# Editing a minibinder against ribosomal protein uL1

The target is bacterial large ribosomal subunit protein uL1.

Target sequence: MAGKNYRDAASQVDRNQEYDLADAVAKIREITKTKFDATVDVAVKLGVDPRHADQVVRGTVMLPHGTGKTVSVLVVCKEAKVAEAEEAGADFVGFEEYVEKIQNGWTGVDVIVATPDVMGQLGKVAKILGPRGLMPNPKSGTVTMDVAKAVKEVKAGKIEFRVDKAGNVHAPVGKVSFGADQLVANISSFLREVVRLKPSAAKGLYVQGIALSSTMSPSVRVKMDKVVA

Starting binder: MRIRFKGAEFTYEIDLSEEGWFLIELEPYTFLAKFDGEWYLFKYDPEDDELNAAELDINEDDDAEEIEEKLEEAIKEFGVDISVEVEDLDD

Here is the predicted structure of the unmutated complex.
């Protein structure tokens, strides 16, 4: 059962109304009543069938103002890359000791970057890392020999997104404490990238709905006609 | 559905009904992975420091014959001498 704060916020939102992006940002900031600095999320409904590989939408985008989250990074690599990873700001660097820690249940990082030459060992923990969104992937740039670049981008606010089975893409785009212009810029960058990634196999209307939410708030719908411009 | 990979020095078997996330090394620095329903084949060349990756066009509703054919084509295109057999044990 939803709490009083959620019910109060829901009474302030007309679920049938779509807002211009700036107004939707303002509304989310107004109705968020948490005691902590809540994350702002965007959800986009896409007209794709993700059961078909040529209709899967997956990508990354650099948010101009970051996500507001301090990101912890593990680099899994052999000795030759350790100094590079440490100098780039990785919070943890290692190889077999971290594979063993993960096998024993440790997943206390936000991002894992790996060099290709250790991926055989990471395969042992794919069933653990995958469901948590931690498995390194060449598509997201987290399997790479250029570990310094990967670490720096992730710490600067690079996010990964992927369409789910229902056709929705979700991404964190900042905190409610961000300036309204910062949230608009981040959301615009994310939406532009989603539009750019439209699969050629997609049929019909591609962007079918856009909504903003924060932790423990109802969603606010965003007008789509300005996004597709 | 069960996939059997067979090369000169190894045999590997996966049950797709139980394996939603896997990564196997078909030969040194050549990997086949399935991440959240997406299939990847990538190869690292340590002499050139180059990573080549391909997203495979394997659909969630492909049958065993389609998956086998697509895997064999992709593996051959990467120059890997690995045979693939896909068996649909139950519908």
């Amino acid at each position: 059962m939803a709490g009083k704060n959620y019910r109060d916020a829901a009474s302030q939102v007309d679920r049938n109304q779509e807002y211009d992006l700036a107004d939707a940002v303002a509304k989310i900031r107004e109705i968020t009543k948490t005691k902590f600095d809540a994350t702002v999320d965007v959800a986009v409904k896409l007209g794709v069938d993700p059961r078909h590989a040529d209709q899967v939408v997956r990508g990354t985008v650099m948010l101009p103002h970051g996500t507001g989250k301090t990101v912890s990074v593990l680099v899994v690599c052999k000795e030759a890359k350790v100094a590079e990873a440490e100098e780039a700001g990785a919070d943890f660097v290692g190889f077999e000791e971290y594979v063993e820690k993960i096998q024993n249940g440790w997943t206390g990082v936000d991002v894992i970057v790996a060099t290709p030459d250790v991926m055989g060992q990471l395969g042992k923990v794919a069933k653990i890392l995958g469901p948590r969104g931690l498995m390194p992937n060449p598509k997201s740039g987290t399997v790479t020999m250029d570990v310094a670049k990967a670490v720096k981008e992730v710490k600067a606010g690079k996010i990964e997104f992927r369409v789910d089975k229902a056709g929705n893409v979700h991404a964190p785009v900042g905190k409610v404490s961000f300036g309204a212009d910062q949230l608009v810029a981040n959301i615009s960058s994310f939406l532009r990238e989603v539009v750019r990634l439209k699969p050629s196999a997609a049929k019909g209307l591609y962007v079918q709905g856009i909504a903003l939410s924060s932790t423990m708030s109802p969603s606010v719908r965003v007008k789509m006609d300005k996004v597709v411009a | 559905m069960r996939i059997r990979f067979k090369g000169a020095e190894f045999t590997y078997e996966i049950d797709l009904s139980e394996e939603g996330w896997f990564l196997i090394e078909l030969e040194p620095y050549t990997f086949l992975a399935k991440f959240d329903g997406e299939w990847y084949l990538f190869k690292y060349d340590p002499e050139d420091d180059e990573l080549n990756a391909a997203e495979l066009d394997i659909n969630e509703d492909d049958d065993a014959e389609e998956i086998e054919e697509k895997l064999e084509e992709a593996i051959k295109e990467f120059g890997v001498d690995i045979s693939v057999e896909v068996e649909d044990l139950d519908d």

Every structure and every change in binding here is a computed prediction, not a measurement.

## Variant 1

Q: Is the predicted effect of Asp36Glu/Asp49Gly/Glu55Trp on affinity positive, negative or null?

A: Negative, so the starting binder remains the template, our best design so far. Binder residue 36 trades its salt bridge with target Arg162 for one with Arg58. Gly49 nearly loses target Met145, and uncharged Trp55 touches target Lys139 without the former salt bridge. These losses probably outweigh the new pairing.

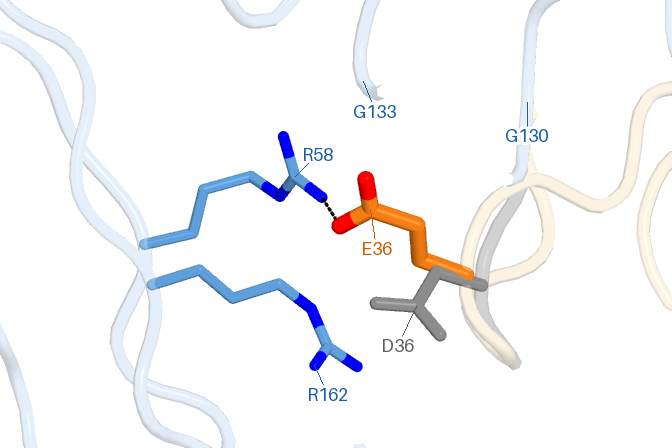
Asp36Glu near target Arg58 and Arg162, with old side chains gray, new ones orange and target residues blue. These views use one predicted model apiece and draw its polar contacts as dashes; the discussion ignores those that don't recur across predictions.

## Variant 2

Q: How is Glu38Asp/Phe42Leu/Asp49Ser/Asp61Leu predicted to bind compared with the template?

A: Far more weakly, with no reliable bound structure. In the template, Glu38 pairs with target Arg58 and Arg162, and Phe42 lies against target Met119 and Pro138. Smaller side chains may fall short of these partners.

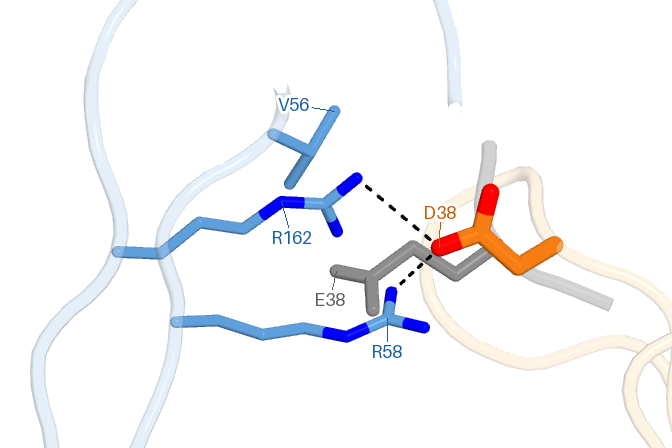
Glu38Asp with target Val56, Arg58 and Arg162.

## Variant 3

Q: Does Glu19Arg/Phe22His/Ile58Leu improve or worsen modelled binding?

A: It worsens it greatly, and the binder's placement becomes uncertain. Binder Phe22 and Ile58 only graze the target, but Glu19 forms a salt bridge with target Lys127, which arginine would be expected to repel.

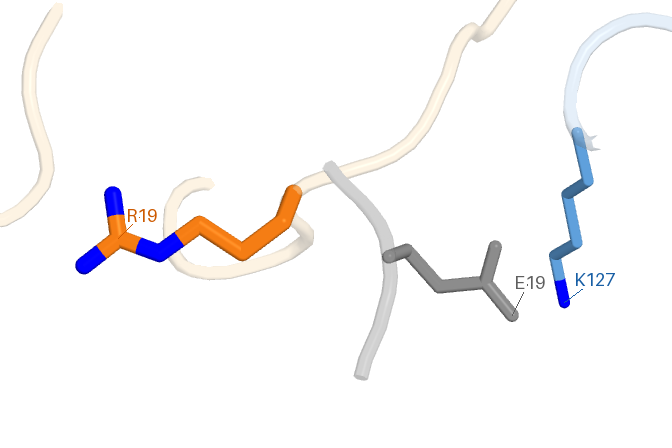
Glu19Arg beside target Lys127.

## Variant 4

Q: Is Tyr29Arg/Phe31Met/Asp57Phe/Asn59Leu predicted to make the binder weaker?

A: Yes, much weaker. Binder positions 29 and 31 let go of target Asp117 and Met119, and Asn59's hydrogen bond to the backbone of target Ala53 disappears. Phe57 removes a like-charge encounter with target Asp54 and meets Ala53 and Val56, apparently too little compensation.

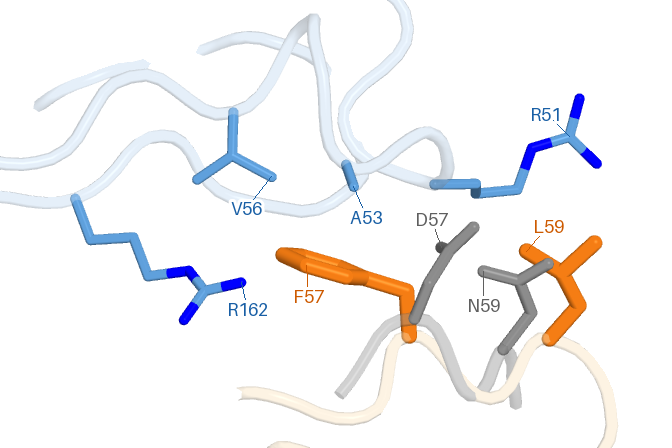
Asp57Phe/Asn59Leu near target Arg51, Ala53 and Val56, with the old binder laid onto the new pose.

## Variant 5

Q: True or false: Phe22Lys/Asp36Arg/Tyr44Ile/Glu55Tyr costs predicted binding?

A: True, a great deal, and no trustworthy complex emerges. The edits remove acids that pair with target Arg162 and Lys139, along with the ring resting on target Pro116 and Met145. Adding positive charge against this basic surface may compound the damage.

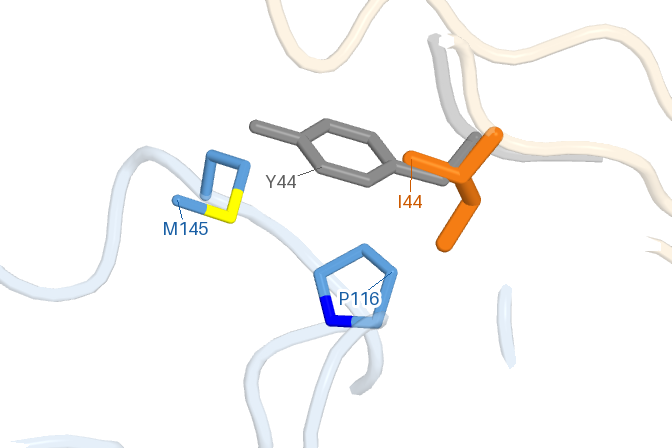
Tyr44Ile with target Pro116 and Met145, the variant laid onto the earlier design's pose.

## Variant 6

Q: Is the computed effect of Gly37Phe/Tyr44Phe/Ala53Ile positive, negative or null?

A: Positive, and this becomes the template. Where the binder's loop glycine made no lasting contact, Phe37 reaches target Val56, Arg162 and Lys165. Ile53 settles against target Pro138, which alanine only brushed, while Phe44 keeps Pro116 and Met145 without a hydroxyl. More buried nonpolar surface plausibly explains the gain, though no edit is tested alone.

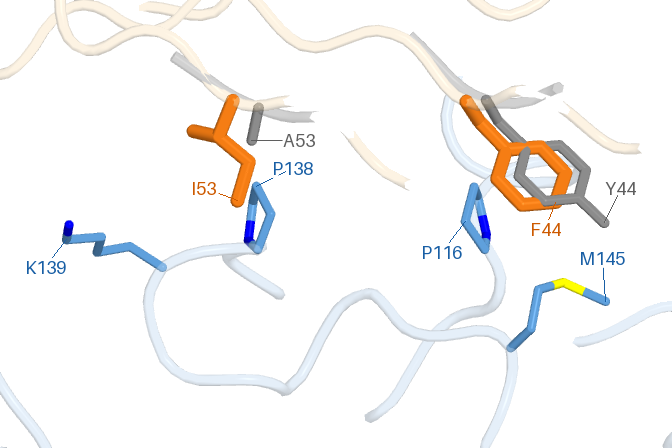
Tyr44Phe/Ala53Ile with target Pro116, Pro138, Lys139 and Met145.

## Variant 7

Q: How is Phe22Thr/Asp36Glu/Leu51His/Glu55Asp expected to bind relative to the new template?

A: Much more weakly. Both swapped acids keep their salt bridges, but binder His51 loses leucine's contact with target Val143, and Tyr40 leaves target Asn137. A polar ring probably suits the valine poorly.

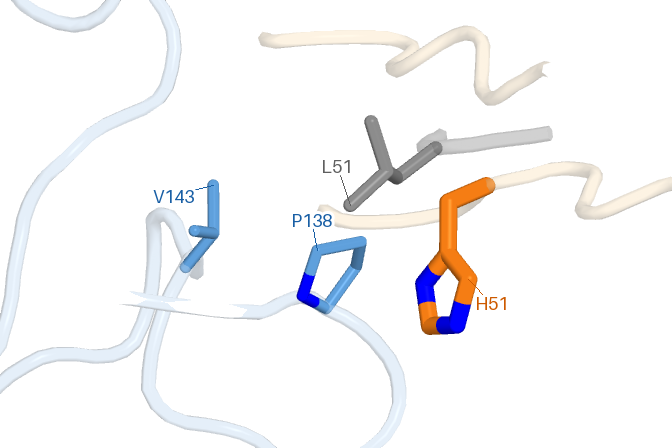
Leu51His near target Pro138 and Val143.

## Variant 8

Q: Does Tyr12Glu/Phe35Glu/Asp57Pro/Asn59Asp improve or worsen predicted binding?

A: Neither; it looks about neutral, and the template stays. Binder Glu35 gives up phenylalanine's packing on target Met135 for salt bridges with Arg58 and Arg162, while Asp59 hydrogen-bonds to target His52. Binder Trp21, however, loses target Ala126 and Met135, so gains and losses may cancel.

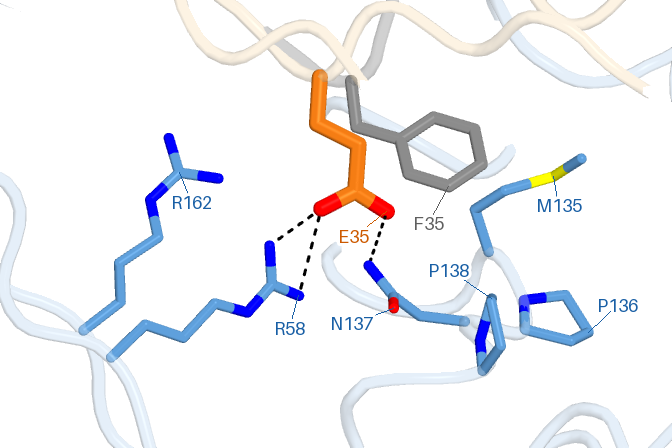
Phe35Glu among target Arg58, Met135, Asn137 and Arg162.

## Variant 9

Q: Does Tyr40Phe/Phe42Tyr/Leu51Ile weaken modelled binding?

A: Yes. All three binder residues touch target Pro138, but position 40, now without its hydroxyl, leaves target Asn137. Elsewhere, binder Glu19 loses target Lys127 and Phe37 loses Val56. These conservative edits may shift how the binder's sheet sits.

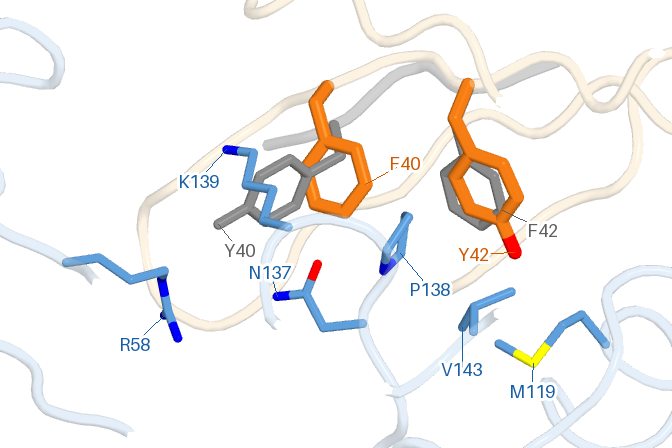
Tyr40Phe/Phe42Tyr near target Met119, Asn137, Pro138 and Lys139.

## Variant 10

Q: True or false: Phe22His/Phe37Met/Ile53Leu is predicted to cost binding?

A: False; binding is roughly retained, and the template stands. Binder Met37 keeps only target Lys165, while Leu53 covers target Pro138 and adds Lys139. Binder Glu19's salt bridge with Lys127 also goes, suggesting that it is dispensable.

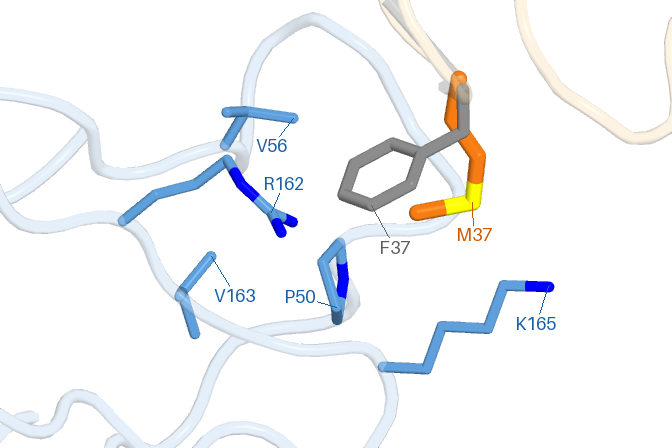
Phe37Met near target Val56, Arg162 and Lys165.

## Variant 11

Q: Is the predicted effect of Leu23Arg/Phe37Leu/Asp57Gln positive, negative or null?

A: Strongly negative, leaving no dependable binding arrangement. The template's Leu23 nestles against target Met119, Gly123 and Met135. Burying a charge in that nonpolar patch is a likely cost, although Phe37's ring is removed too.

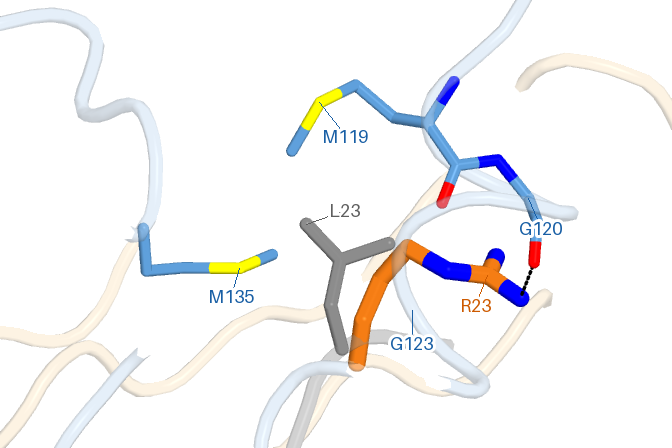
Leu23Arg with target Met119, Gly123 and Met135.

## Variant 12

Q: How does Phe22Trp/Phe37Pro/Phe42Leu/Glu55Ser compare with the template in predicted binding?

A: It binds far more weakly. Binder Pro37 keeps target Arg162 but loses Val56 and Lys165, and Ser55 cannot form glutamate's salt bridge with target Lys139. Proline may also distort the loop, since neighbouring Asp36 stops pairing with Arg162.

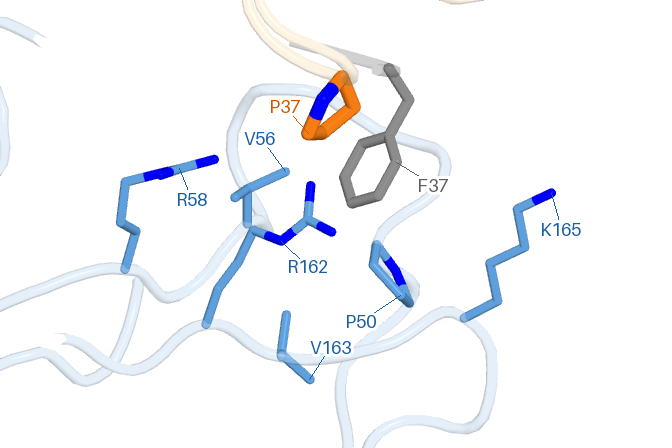
Phe37Pro near target Val56, Arg162 and Lys165.

## Variant 13

Q: Does Phe35Glu/Asn59Asp/Glu73Ala/Phe78Leu improve or worsen computed binding?

A: It improves it, and all four edits enter the template. Binder Glu35 leaves target Met135 and Asn137 to pair with Arg58 and Arg162, and hydrogen-bonds to Arg162 through the backbone. Binder Glu38 gains target Lys139, while Asp59 drifts from His52.

Acids suit this basic patch, yet Phe35Glu/Asn59Asp also appears in the neutral variant 8. The helix edits at 73 and 78 make no lasting target contact, so the contacts do not fully explain the difference.

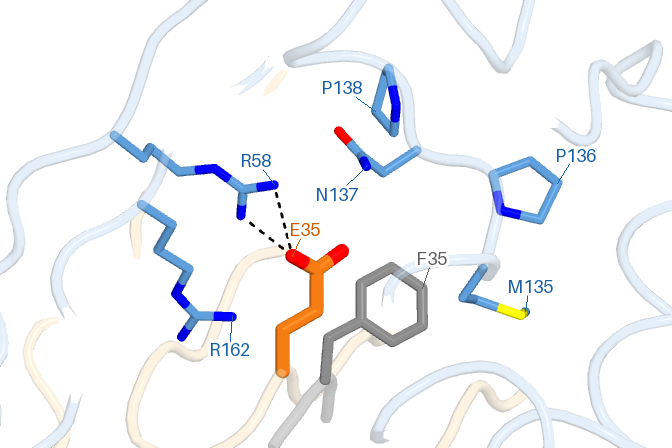
Phe35Glu with target Arg58, Met135, Asn137 and Arg162.

## Variant 14

Q: Is Trp21Glu/Leu23His/Phe37Val/Tyr40Leu expected to bind more weakly than this template?

A: Yes, by a wide margin. Binder Glu21 loses tryptophan's contact with target Gly130, and His23 brings polarity to target Met119 and Met135. Val37 abandons target Pro50 and Lys165, the ring's partners in this template, for Arg51. Poorer nonpolar packing is a plausible cause.

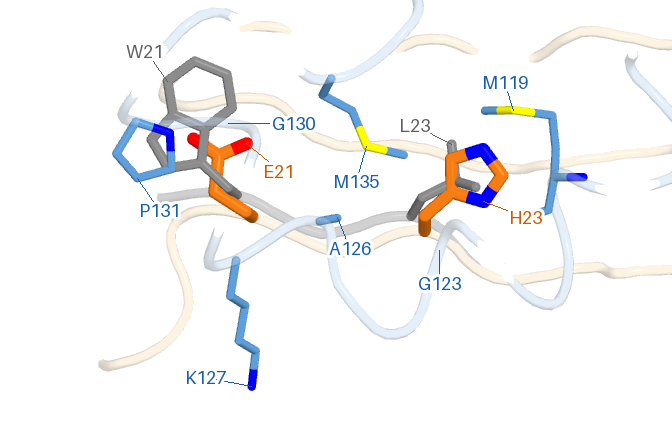
Trp21Glu/Leu23His near target Met119, Gly130, Pro131 and Met135.

## Variant 15

Q: True or false: Leu23Phe/Phe37Leu/Glu38Arg/Phe44Pro sacrifices predicted binding?

A: True, heavily. Binder Phe23 and Leu37 keep their partners, but Arg38 forfeits salt bridges with target Arg58, Lys139 and Arg162 and sits near Lys139's like charge. Pro44 loses target Met145 and may disrupt its own strand, having no backbone NH to donate.

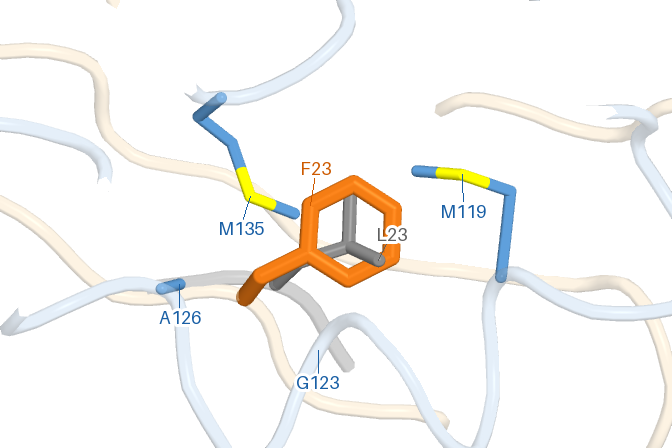
Leu23Phe with target Met119, Gly123 and Met135.

## Variant 16

Q: Is the modelled effect of Glu19Arg/Phe31Leu/Glu60Arg positive, negative or null?

A: Sharply negative. Binder Leu31 still meets target Met119, and the replaced glutamates only skim the target. The new arginines, though, approach target Lys165 and Arg51, so repulsion probably matters more than lost contacts.

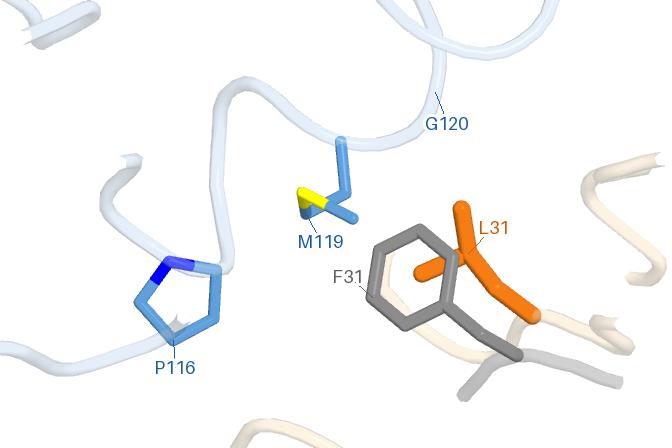
Phe31Leu near target Pro116, Met119 and Gly120.

## Variant 17

Q: How is Tyr29Phe/Glu38Leu/Ile58Glu predicted to bind compared with the template?

A: Far more weakly. Binder Phe29 keeps target Pro116 and Asp117, and Glu58 adds a backbone hydrogen bond with target Arg51. Leu38 touches target Val56 and Arg162 but cannot replace glutamate's salt bridges, probably the larger effect.

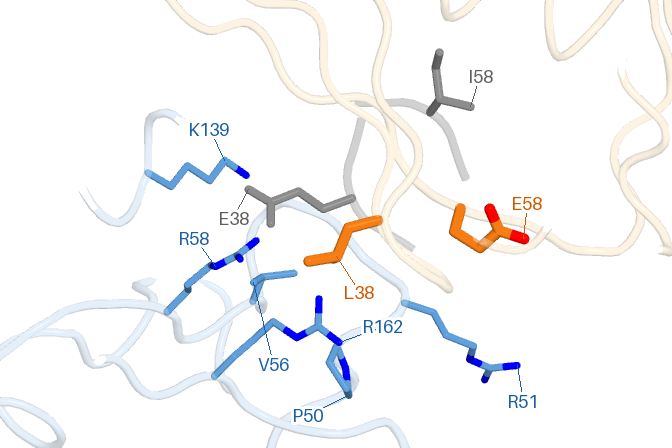
Glu38Leu/Ile58Glu near target Arg51, Val56, Arg58, Lys139 and Arg162.

## The final design

Variant 13 is the best overall, with a confidently modelled interface and far better predicted binding than the start. It carries Phe35Glu/Gly37Phe/Tyr44Phe/Ala53Ile/Asn59Asp/Glu73Ala/Phe78Leu.

Final binder: MRIRFKGAEFTYEIDLSEEGWFLIELEPYTFLAKEDFEWYLFKFDPEDDELNIAELDIDEDDDAEEIEEKLEAAIKELGVDISVEVEDLDD

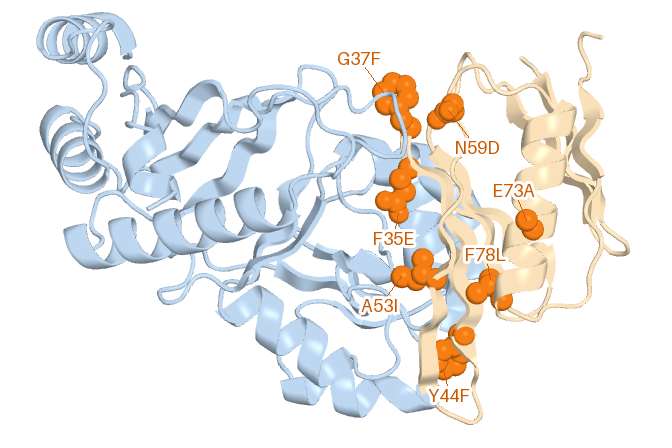
The final complex, with the target pale blue, the binder pale orange and side chains that differ from the start as orange spheres.

## What uL1 wants from a binder

Because the edits come in groups, preferences at single positions are inferences.

The predictions favor acids facing the target's basic cluster: binder Glu35 and Glu38 against Arg58 and Arg162, and Glu38 and Glu55 against Lys139. Every variant replacing Glu38 fares far worse, even with aspartate.

Beside these, they favor broad nonpolar and aromatic packing. Binder Trp21 covers target Gly130 and Pro131, Leu23 and Phe31 meet Met119, and Tyr29 and Phe44 lie on Pro116. Binder Tyr40, Phe42, Leu51 and Ile53 surround target Pro138, while Phe37 reaches Pro50 and Lys165. Methionine at 37 and leucine at 53 appear tolerated together.

The predictions discourage positive charge at binder positions 19, 36, 38 and 60, polar or charged side chains at 21, 23 and 51, and proline at 37 or 44.